User: How does a nanobody get a grip on a site that mixes aromatic rings, acidic side chains and stretches of loop backbone? The target is a SUKH-4 immunity protein from Streptomyces.

Target sequence: MAVENGESELIVPDGFFAYRALDAAERVSTETGRSLIRFGVIGRATSVFWDEGSGVVLSGLDSDQVTVVNASIGQFRDCVTRLADLMPFYSEDSDHEEWEAAARRVQEVICEVDAEAYREGAFWYEFRWDVSMGDAAGVVDE

Starting nanobody: QVQLVESGGGLVQVGGSLRLSCVVSGSSFSRAEMGWYRQAPGKRREMVADIDSNGKTNYAGSVKGRFTISRDNAKKTSYLQMNNVKPEDTGVYYCRLERFFFYWGQGTQVTVSS

The predicted pose of the binder on its target:
């Protein structure tokens, strides 16, 4: 009930971070027997899951190959909200120094909200990496 | 800095075939979802096909069985093979790169002649 009603809904600024809450959350069992709740997507292919047992938020293309996002749904929402407040990170005309400066601000936010979330190979580490490479100058979806 | 350049568009007869290419310059190709969209004059842009970084594909119902999306990570290129084309396939075809952020190409015109 609570997972389906509002805690999986996030308001995200248009055209910048493509998170969308699913209309109805979906229970998914993994090959190892974990029970996950798929409550959102990023773009078209990346799913966002909640592990009811641990409270952890996970993401991946496949429920059996996931990486950690945040220790809780509340922290996930806080990261997304605070990062949206940093928009725009930079523009198409920005240089690598501006990319790296934005990436450092992103990392600071993530670490303030959820210190354990920033790990090599994990969701927010990959996000910071993409920001540092200039990828956050993307076009707004129409 | 990610850039997408489509090529391979042009005039093709009904029932014919055409292959579109999208070359990506940027560091995120192998981890990104690639897609192809199209827009006919006066219509909204619609999804045609997409392929994720694991190679799993999805197609619009109107093209399933006729079009094939593929990718070559070494060449940073996405392909759309269009077979048995119909007049309703006419439009500007756009490639799209997606992971955390979005990029569109400038588009390539496909015109199916009767």
């Amino acid at each position: 009930m609570a997972v389906e009603n509002g805690e999986s809904e996030l308001i995200v600024p248009d055209g910048f971070f493509a998170y969308r809450a699913l209309d109805a959350a979906e229970r998914v069992s993994t090959e190892t027997g974990r029970s996950l709740i798929r409550f959102g997507v990023i773009g078209r292919a990346t799913s966002v899951f909640w592990d009811e047992g641990s409270g952890v938020v996970l993401s991946g293309l496949d429920s059996d190959q996931v990486t950690v996002v945040n220790a809780s749904i509340g922290q996930f929402r806080d990261c997304v909200t605070r990062l949206a407040d940093l928009m725009p990170f930079y523009s198409e005309d920005s240089d690598h120094e501006e990319w790296e400066a934005a990436a450092r601000r992103v990392q600071e936010v993530i670490c303030e909200v959820d210190a354990e979330a920033y790990r090599e190979g994990a969701f927010w580490y990959e996000f910071r990496w993409d920001v540092s490479m200039g990828d956050a100058a993307g076009v707004v979806d129409e | 800095q990610v850039q997408l350049v489509e090529s391979g568009g042009g005039l093709v007869q009904v029932g014919g075939s055409l292959r579109l290419s999208c070359v990506v310059s940027g560091s995120s190709f192998s981890r990104a979802e690639m897609g192809w969209y199209r827009q006919a004059p006066g219509k909204r842009r619609e999804m045609v096909a997409d392929i994720d970084s694991n190679g799993k594909t999805n197609y619009a119902g109107s093209v399933k069985g006729r079009f094939t999306i593929s990718r070559d990570n070494a060449k940073k290129t996405s392909y759309l093979q269009m077979n048995n084309v119909k007049p309703e396939d006419t439009g500007v075809y756009y490639c799209r790169l997606e992971r955390f952020f979005f990029y569109w190409g400038q588009g390539t015109q496909v015109t199916v002649s009767s």

Expert: It has to cover nonpolar surface while finding partners for the charges and backbone groups it shields from water. All structures and outcomes here are computed, and none has been checked by experiment. Numbering is sequential along each chain, with no antibody scheme. Every substitution is in the binder, and each variant is compared with the template, the best design so far.

User: What happens with arginine 31 to lysine in CDR1 and phenylalanine 101 to tyrosine in CDR3?

Expert: Predicted binding is much stronger, and this variant becomes the template. Lys31 keeps the salt bridge to target Glu126 and adds packing against it. Phe101 lay among target Phe89, Phe127 and Val131, whereas Tyr101 settles against Phe16, Phe17 and the loop from Ala136 to Val140, hydrogen bonding to the Phe16 backbone. A ring with a polar tip plausibly suits this spot, though the two substitutions share the credit.

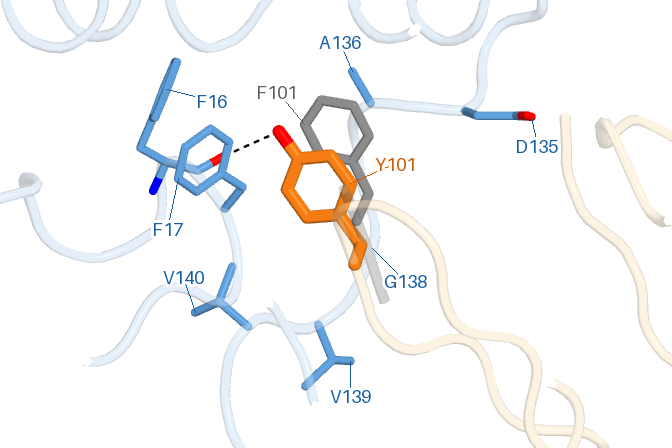
Phenylalanine 101 to tyrosine, with the old side chain gray, the new one orange, and target residues including Phe16, Phe17 and Val140 blue. In every panel, a dashed line is a polar contact in that particular model; some don't hold up in repeat predictions, and the text doesn't count them.

User: And serine 28 to leucine with phenylalanine 102 to valine?

Expert: That pair is expected to hurt. In CDR1, Leu28 rests against target Trp129, which serine only grazed. In CDR3, Val102 keeps the backbone hydrogen bond to target Val139, but of the broad patch that phenylalanine covered, it packs against Asp141 alone. Valine may be too small here.

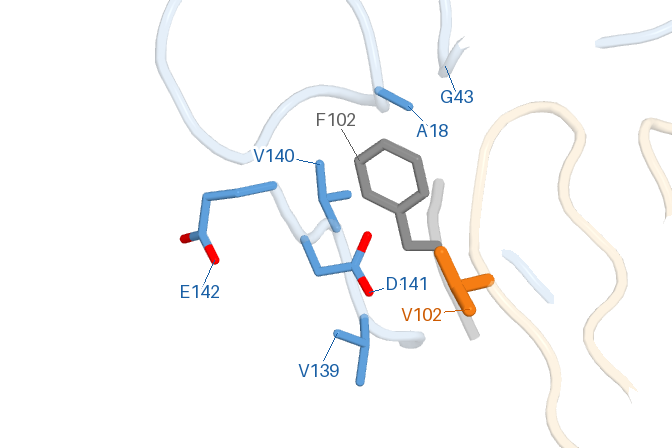
Phenylalanine 102 to valine, beside target Ala18, Val139 and Asp141.

User: What about glutamate 33 to serine with phenylalanine 102 to isoleucine?

Expert: This is expected to help greatly, and both substitutions join the template. Ile102 covers less than phenylalanine but holds on to target Ala18, Val139 and Asp141, along with the backbone bond. Position 33 in CDR1 makes little contact before or after. Nearby, binder Arg96 gains packing with target Arg44 and a salt bridge to Glu142, while binder Glu98 gains a hydrogen bond to the target's Ala45 backbone. Removing Glu33 may let these neighbours settle, but neither substitution is tested alone.

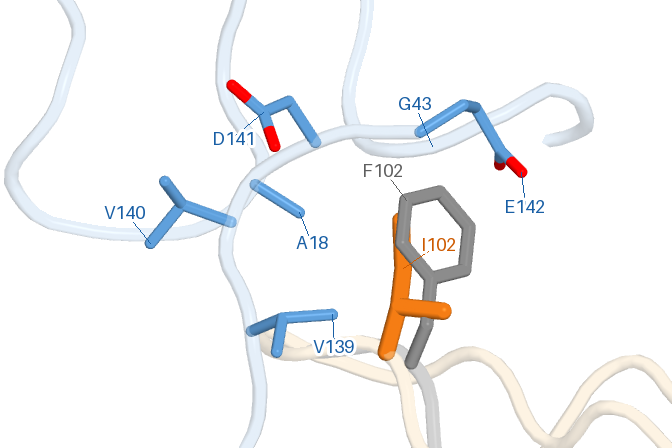
Phenylalanine 102 to isoleucine, with target Ala18, Gly43 and Val139 through Glu142.

User: How does asparagine 54 to threonine fare with tyrosine 101 to serine?

Expert: Predicted binding is much weaker. In CDR2, Thr54 gives up a hydrogen bond to target Gln65 and most contact with Leu61. Ser101 still touches target Phe17 but loses the Phe16 bond and the ring's other packing. Binder Ile102 also loses its backbone bond, suggesting that the disturbance spreads along CDR3.

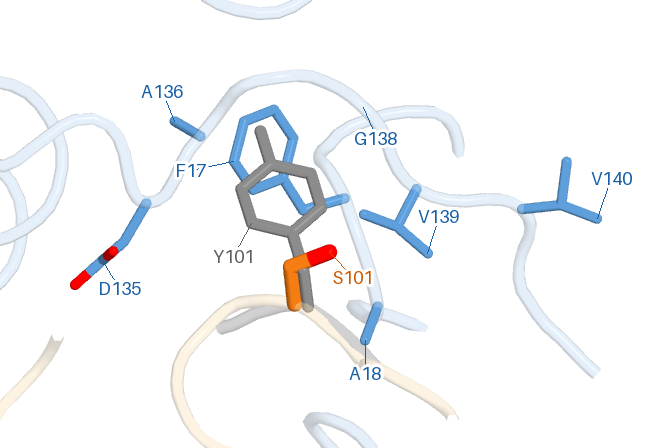
Tyrosine 101 to serine, near target Phe17, Ala136 and Val140.

User: Suppose tyrosine 101 to serine comes with serine 28 to lysine.

Expert: The prediction is weaker binding. Lys28 reaches target Glu126 for a salt bridge and lies against Trp129, where serine made only glancing contact. Ser101, however, hardly meets the target, and binder Phe100 and Ile102 lose their hold on target Phe17 and Val139, respectively. The new charge pair apparently cannot make up for that.

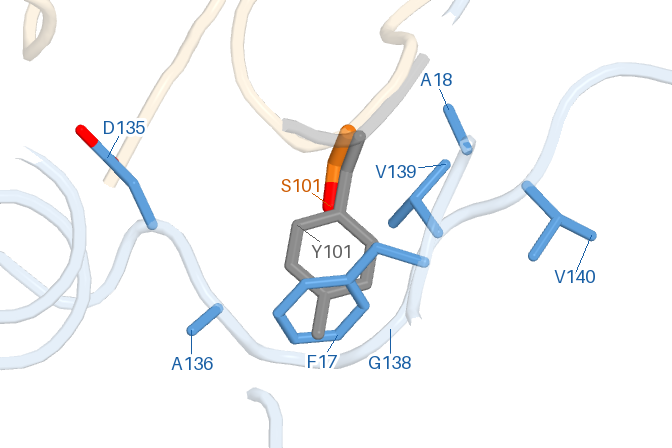
Tyrosine 101 to serine, shown with target Phe17, Ala18 and Asp135.

User: What of tyrosine 101 to glycine with isoleucine 102 to phenylalanine?

Expert: These are expected to hurt badly. No reliable bound arrangement emerges, so there are no new contacts to read. Glycine removes the ring that lay against target Phe17 and Val140, and it may also make the loop floppier.

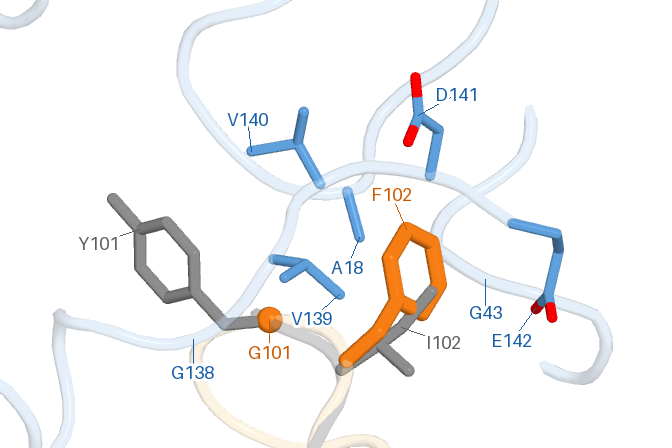
Tyrosine 101 to glycine and isoleucine 102 to phenylalanine, laid onto the template's pose near target Ala18 and Gly138 through Glu142.

User: And serine 33 to alanine with tyrosine 101 to proline?

Expert: Much weaker binding is predicted, and the nanobody's placement is uncertain. Ser33 only brushed target Ala45 and Leu61, so proline is the likelier cause. It cannot reproduce tyrosine's reach, and it restricts the backbone in a closely fitted loop.

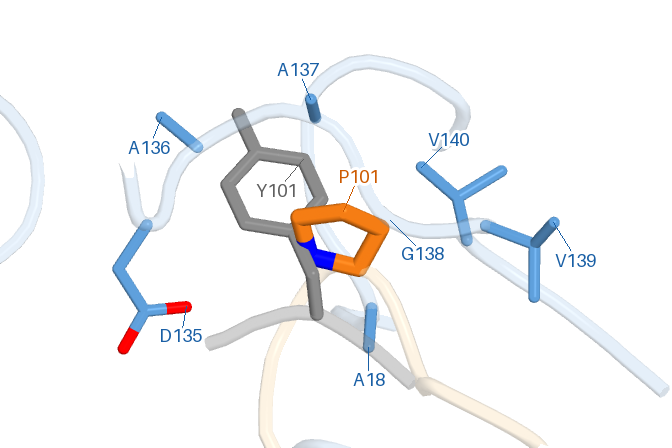
Tyrosine 101 to proline, overlaid on the template's pose beside target Ala18 and Asp135 through Val140.

User: What do tyrosine 101 to valine and tyrosine 103 to histidine do?

Expert: They weaken predicted binding sharply. Val101 keeps only the contact with target Phe17. Further along CDR3, Tyr103 hydrogen bonded to the backbone of target Asp135, Ala137 and Gly138, whereas His103 retains just the Asp135 bond. Binder Phe100 also loses its backbone pairing with target Ala18. Both smaller side chains seem to leave the target loop less well held.

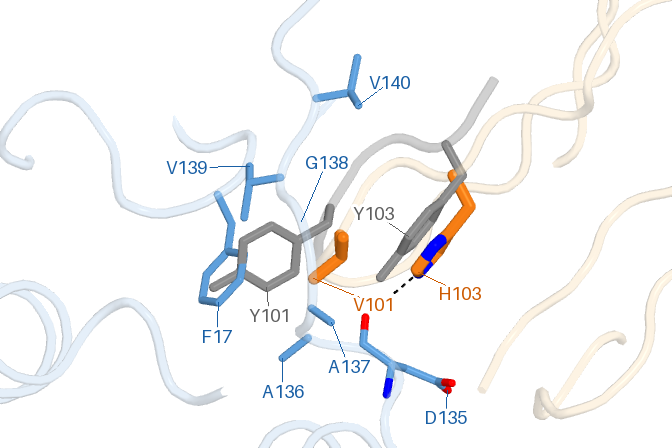
Tyrosine 101 to valine and tyrosine 103 to histidine, with target Phe17 and Asp135 through Val140.

User: How about glutamate 98 to aspartate with isoleucine 102 to phenylalanine?

Expert: Predicted binding is weaker. Glu98 in CDR3 bonded to the backbone of target Arg44 and Ala45, and the shorter Asp98 misses Ala45. Binder Arg96 also stops packing against target Arg44. Phe102 regains its broad footprint, so touching more target residues does not guarantee a better design.

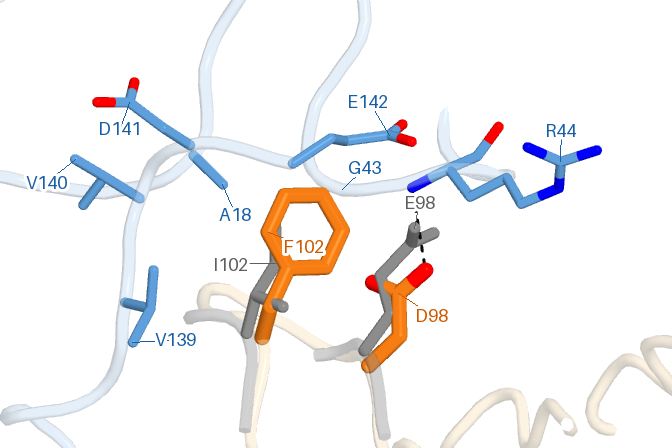
Glutamate 98 to aspartate and isoleucine 102 to phenylalanine, near target Gly43, Arg44 and Val139.

User: And glutamate 98 to histidine with tyrosine 103 to leucine?

Expert: The pair is expected to hurt a great deal, and it yields no trustworthy complex. By inference, histidine is a poor substitute for a carboxylate beside the backbone of target Arg44 and Ala45, while leucine's side chain cannot hydrogen bond to the target loop around Ala137.

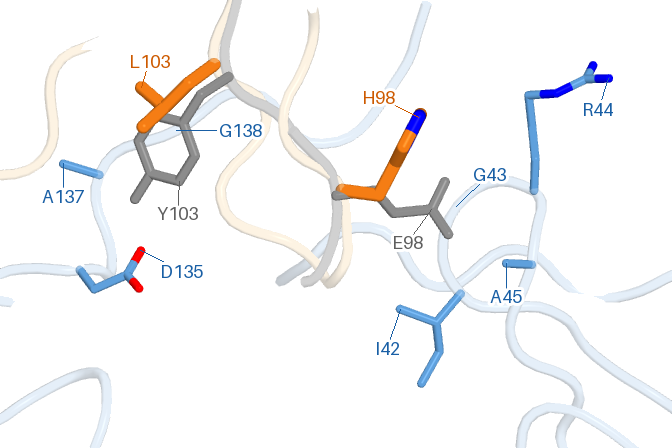
Glutamate 98 to histidine and tyrosine 103 to leucine, placed on the template's pose with target Arg44, Ala45, Asp135 and Gly138.

User: What comes of asparagine 54 to leucine with tyrosine 101 to serine?

Expert: Binding is predicted to be far weaker. Leu54 lies against target Leu61 and Gln65 but lacks asparagine's hydrogen bond. Ser101 packs only against target Gly138, and binder Arg96, Phe100 and Ile102 all shed contacts. Losing the ring again seems to unsettle its neighbours.

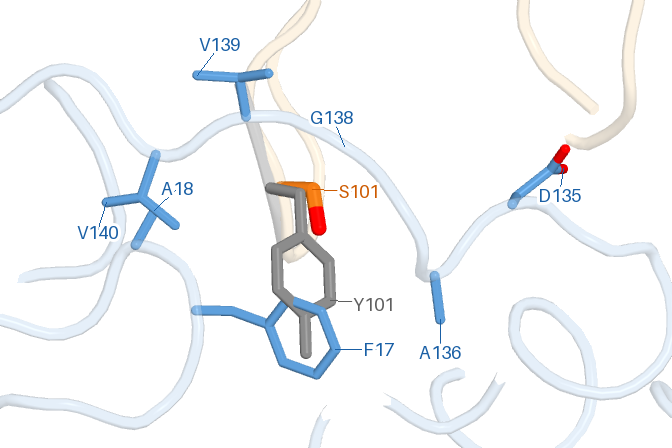
Tyrosine 101 to serine, alongside target Phe17, Gly138 and Val139.

User: What about serine 53 to tryptophan with arginine 96 to glutamine?

Expert: Predicted binding falls steeply. Trp53 in CDR2 leans on target Leu61, which serine scarcely reached. Gln96 in CDR3 hydrogen bonds to target Arg44 but forfeits the salt bridge to Glu142, and binder Glu98 loses its bond to target Ala45, though it gains a salt bridge to Arg44. The lost charge, the added bulk or both could be responsible.

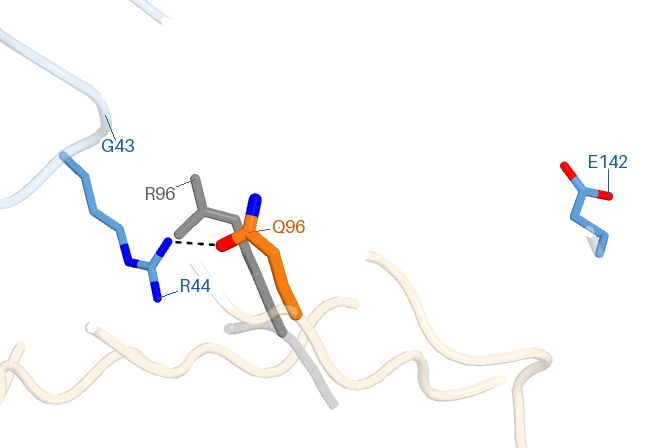
Arginine 96 to glutamine, with target Gly43, Arg44 and Glu142.

User: And arginine 96 to tyrosine with arginine 99 to histidine?

Expert: This is expected to hurt severely, with no dependable binding geometry. In the template, Arg96 pairs with target Glu142, and Arg99 with target Glu126 and Asp130. Tyrosine is neutral and histidine mostly so, which probably leaves those acids without charged partners.

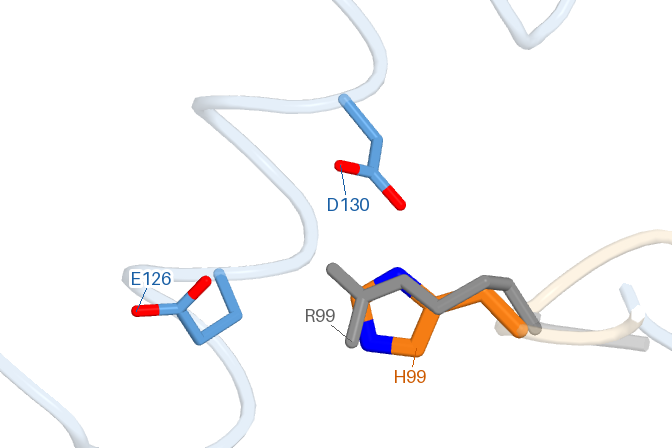
Arginine 99 to histidine, superimposed on the template's pose by target Glu126 and Asp130.

User: How do serine 28 to asparagine and serine 53 to valine fare?

Expert: Predicted binding is much weaker. Asn28 and Val53 make fuller contact than the serines did, with target Trp129 and Leu61, respectively. Meanwhile binder Asn54 slips off Leu61, and binder Tyr103 loses its bond to target Gly138. These modest shifts do not explain so large a drop.

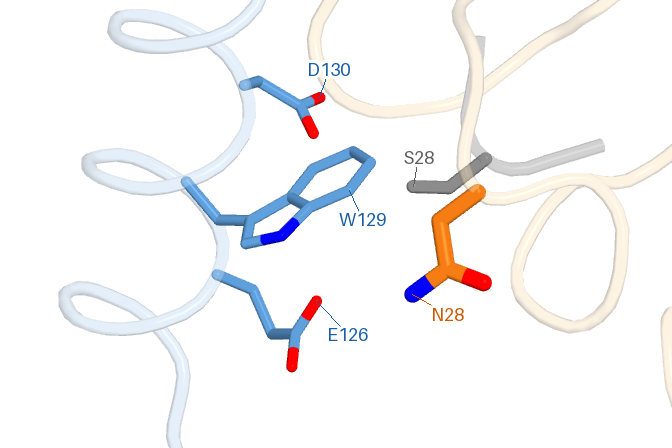
Serine 28 to asparagine, near target Glu126, Trp129 and Asp130.

User: What happens with serine 28 to threonine and tyrosine 101 to phenylalanine?

Expert: Together they are expected to hurt greatly. Thr28, like serine, only skims target Trp129. Phe101 has no bond to target Phe16 and returns to the patch by Phe89 and Val131, while binder Phe100 loses its contacts with target Phe17 and Ala18. This suggests that the hydroxyl helps position the ring, although threonine may contribute to the loss.

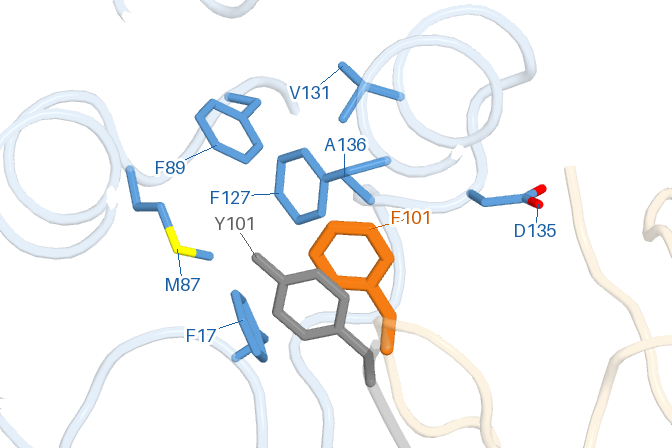
Tyrosine 101 to phenylalanine, among target Phe17, Phe89, Phe127 and Val131.

User: And arginine 99 to tyrosine with tyrosine 101 to leucine?

Expert: Far weaker binding is expected, and the complex cannot be modelled with confidence. Tyr99 lacks the charge that matched target Glu126 and Asp130, and Leu101 has neither ring nor hydroxyl. Either loss could matter.

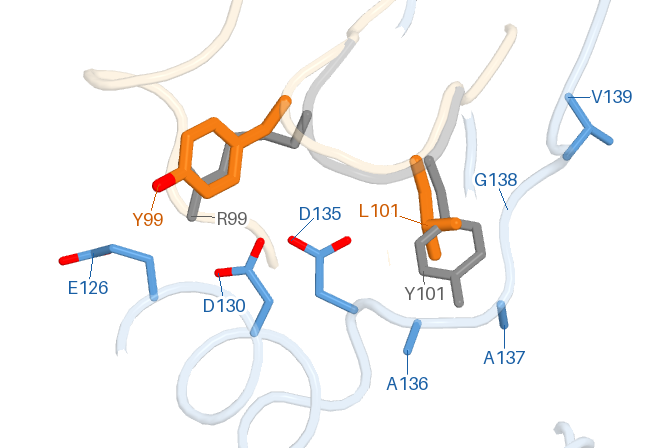
Arginine 99 to tyrosine and tyrosine 101 to leucine, laid onto the template's pose near target Glu126, Asp130 and Asp135 through Val139.

User: What about phenylalanine 100 to methionine with tyrosine 101 to methionine?

Expert: Predicted binding is much weaker, with no clear placement on the target. Phe100 in CDR3 sat among target Phe17, Phe123 and Phe127, with binder Tyr101 alongside. Flexible methionines presumably fit this aromatic cluster less well than flat, rigid rings.

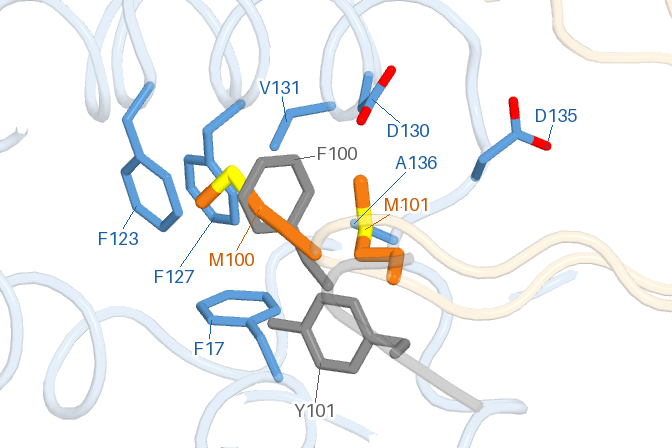
Phenylalanine 100 to methionine and tyrosine 101 to methionine, with target Phe17, Phe123 and Phe127.

User: Which design is best overall?

Expert: It is the template carrying arginine 31 to lysine, glutamate 33 to serine, phenylalanine 101 to tyrosine and phenylalanine 102 to isoleucine. Its predicted binding is much stronger than the starting nanobody's, and its interface is modelled with confidence.

Final sequence: QVQLVESGGGLVQVGGSLRLSCVVSGSSFSKASMGWYRQAPGKRREMVADIDSNGKTNYAGSVKGRFTISRDNAKKTSYLQMNNVKPEDTGVYYCRLERFYIYWGQGTQVTVSS

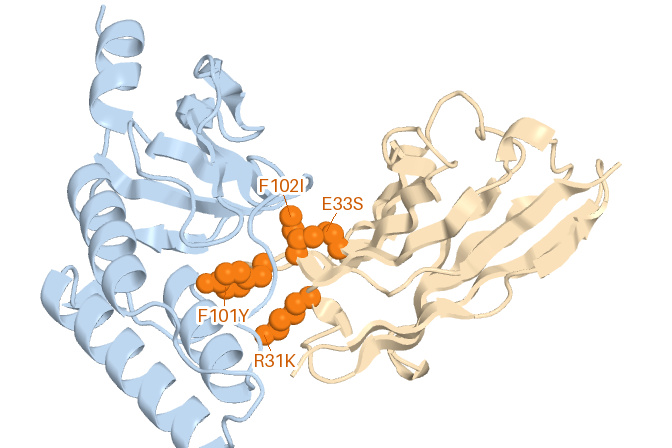
The whole final complex, with the target pale blue, the binder pale orange, and side chains that differ from the start as orange spheres.

User: So what does this target want from a binder?

Expert: The predictions favor an interface carried by CDR3. Binder Phe100 sits in the target's aromatic cluster, and binder Tyr101 combines ring packing with a hydrogen bond to the target's Phe16 backbone. Binder Ile102, a medium-sized nonpolar residue, pairs its backbone with target Val139, while binder Tyr103 bonds to the same target loop.

Around that core, they favor matched polar groups. Binder Lys31 and Arg99 face the target's acidic helix, and binder Arg96 pairs with target Glu142. Binder Tyr37 and Asp50 meet target Arg44, binder Glu98 reaches the backbone there, and binder Asn54 bonds to target Gln65. Small serines are favored at binder positions 28, 33 and 53.

The predictions argue against replacing Tyr101, neutralizing the CDR3 arginines, shortening Glu98 or enlarging the binder's Ser28 and Ser53. Because the substitutions all come in pairs, each of these preferences is an inference, with tyrosine at 101 the best supported.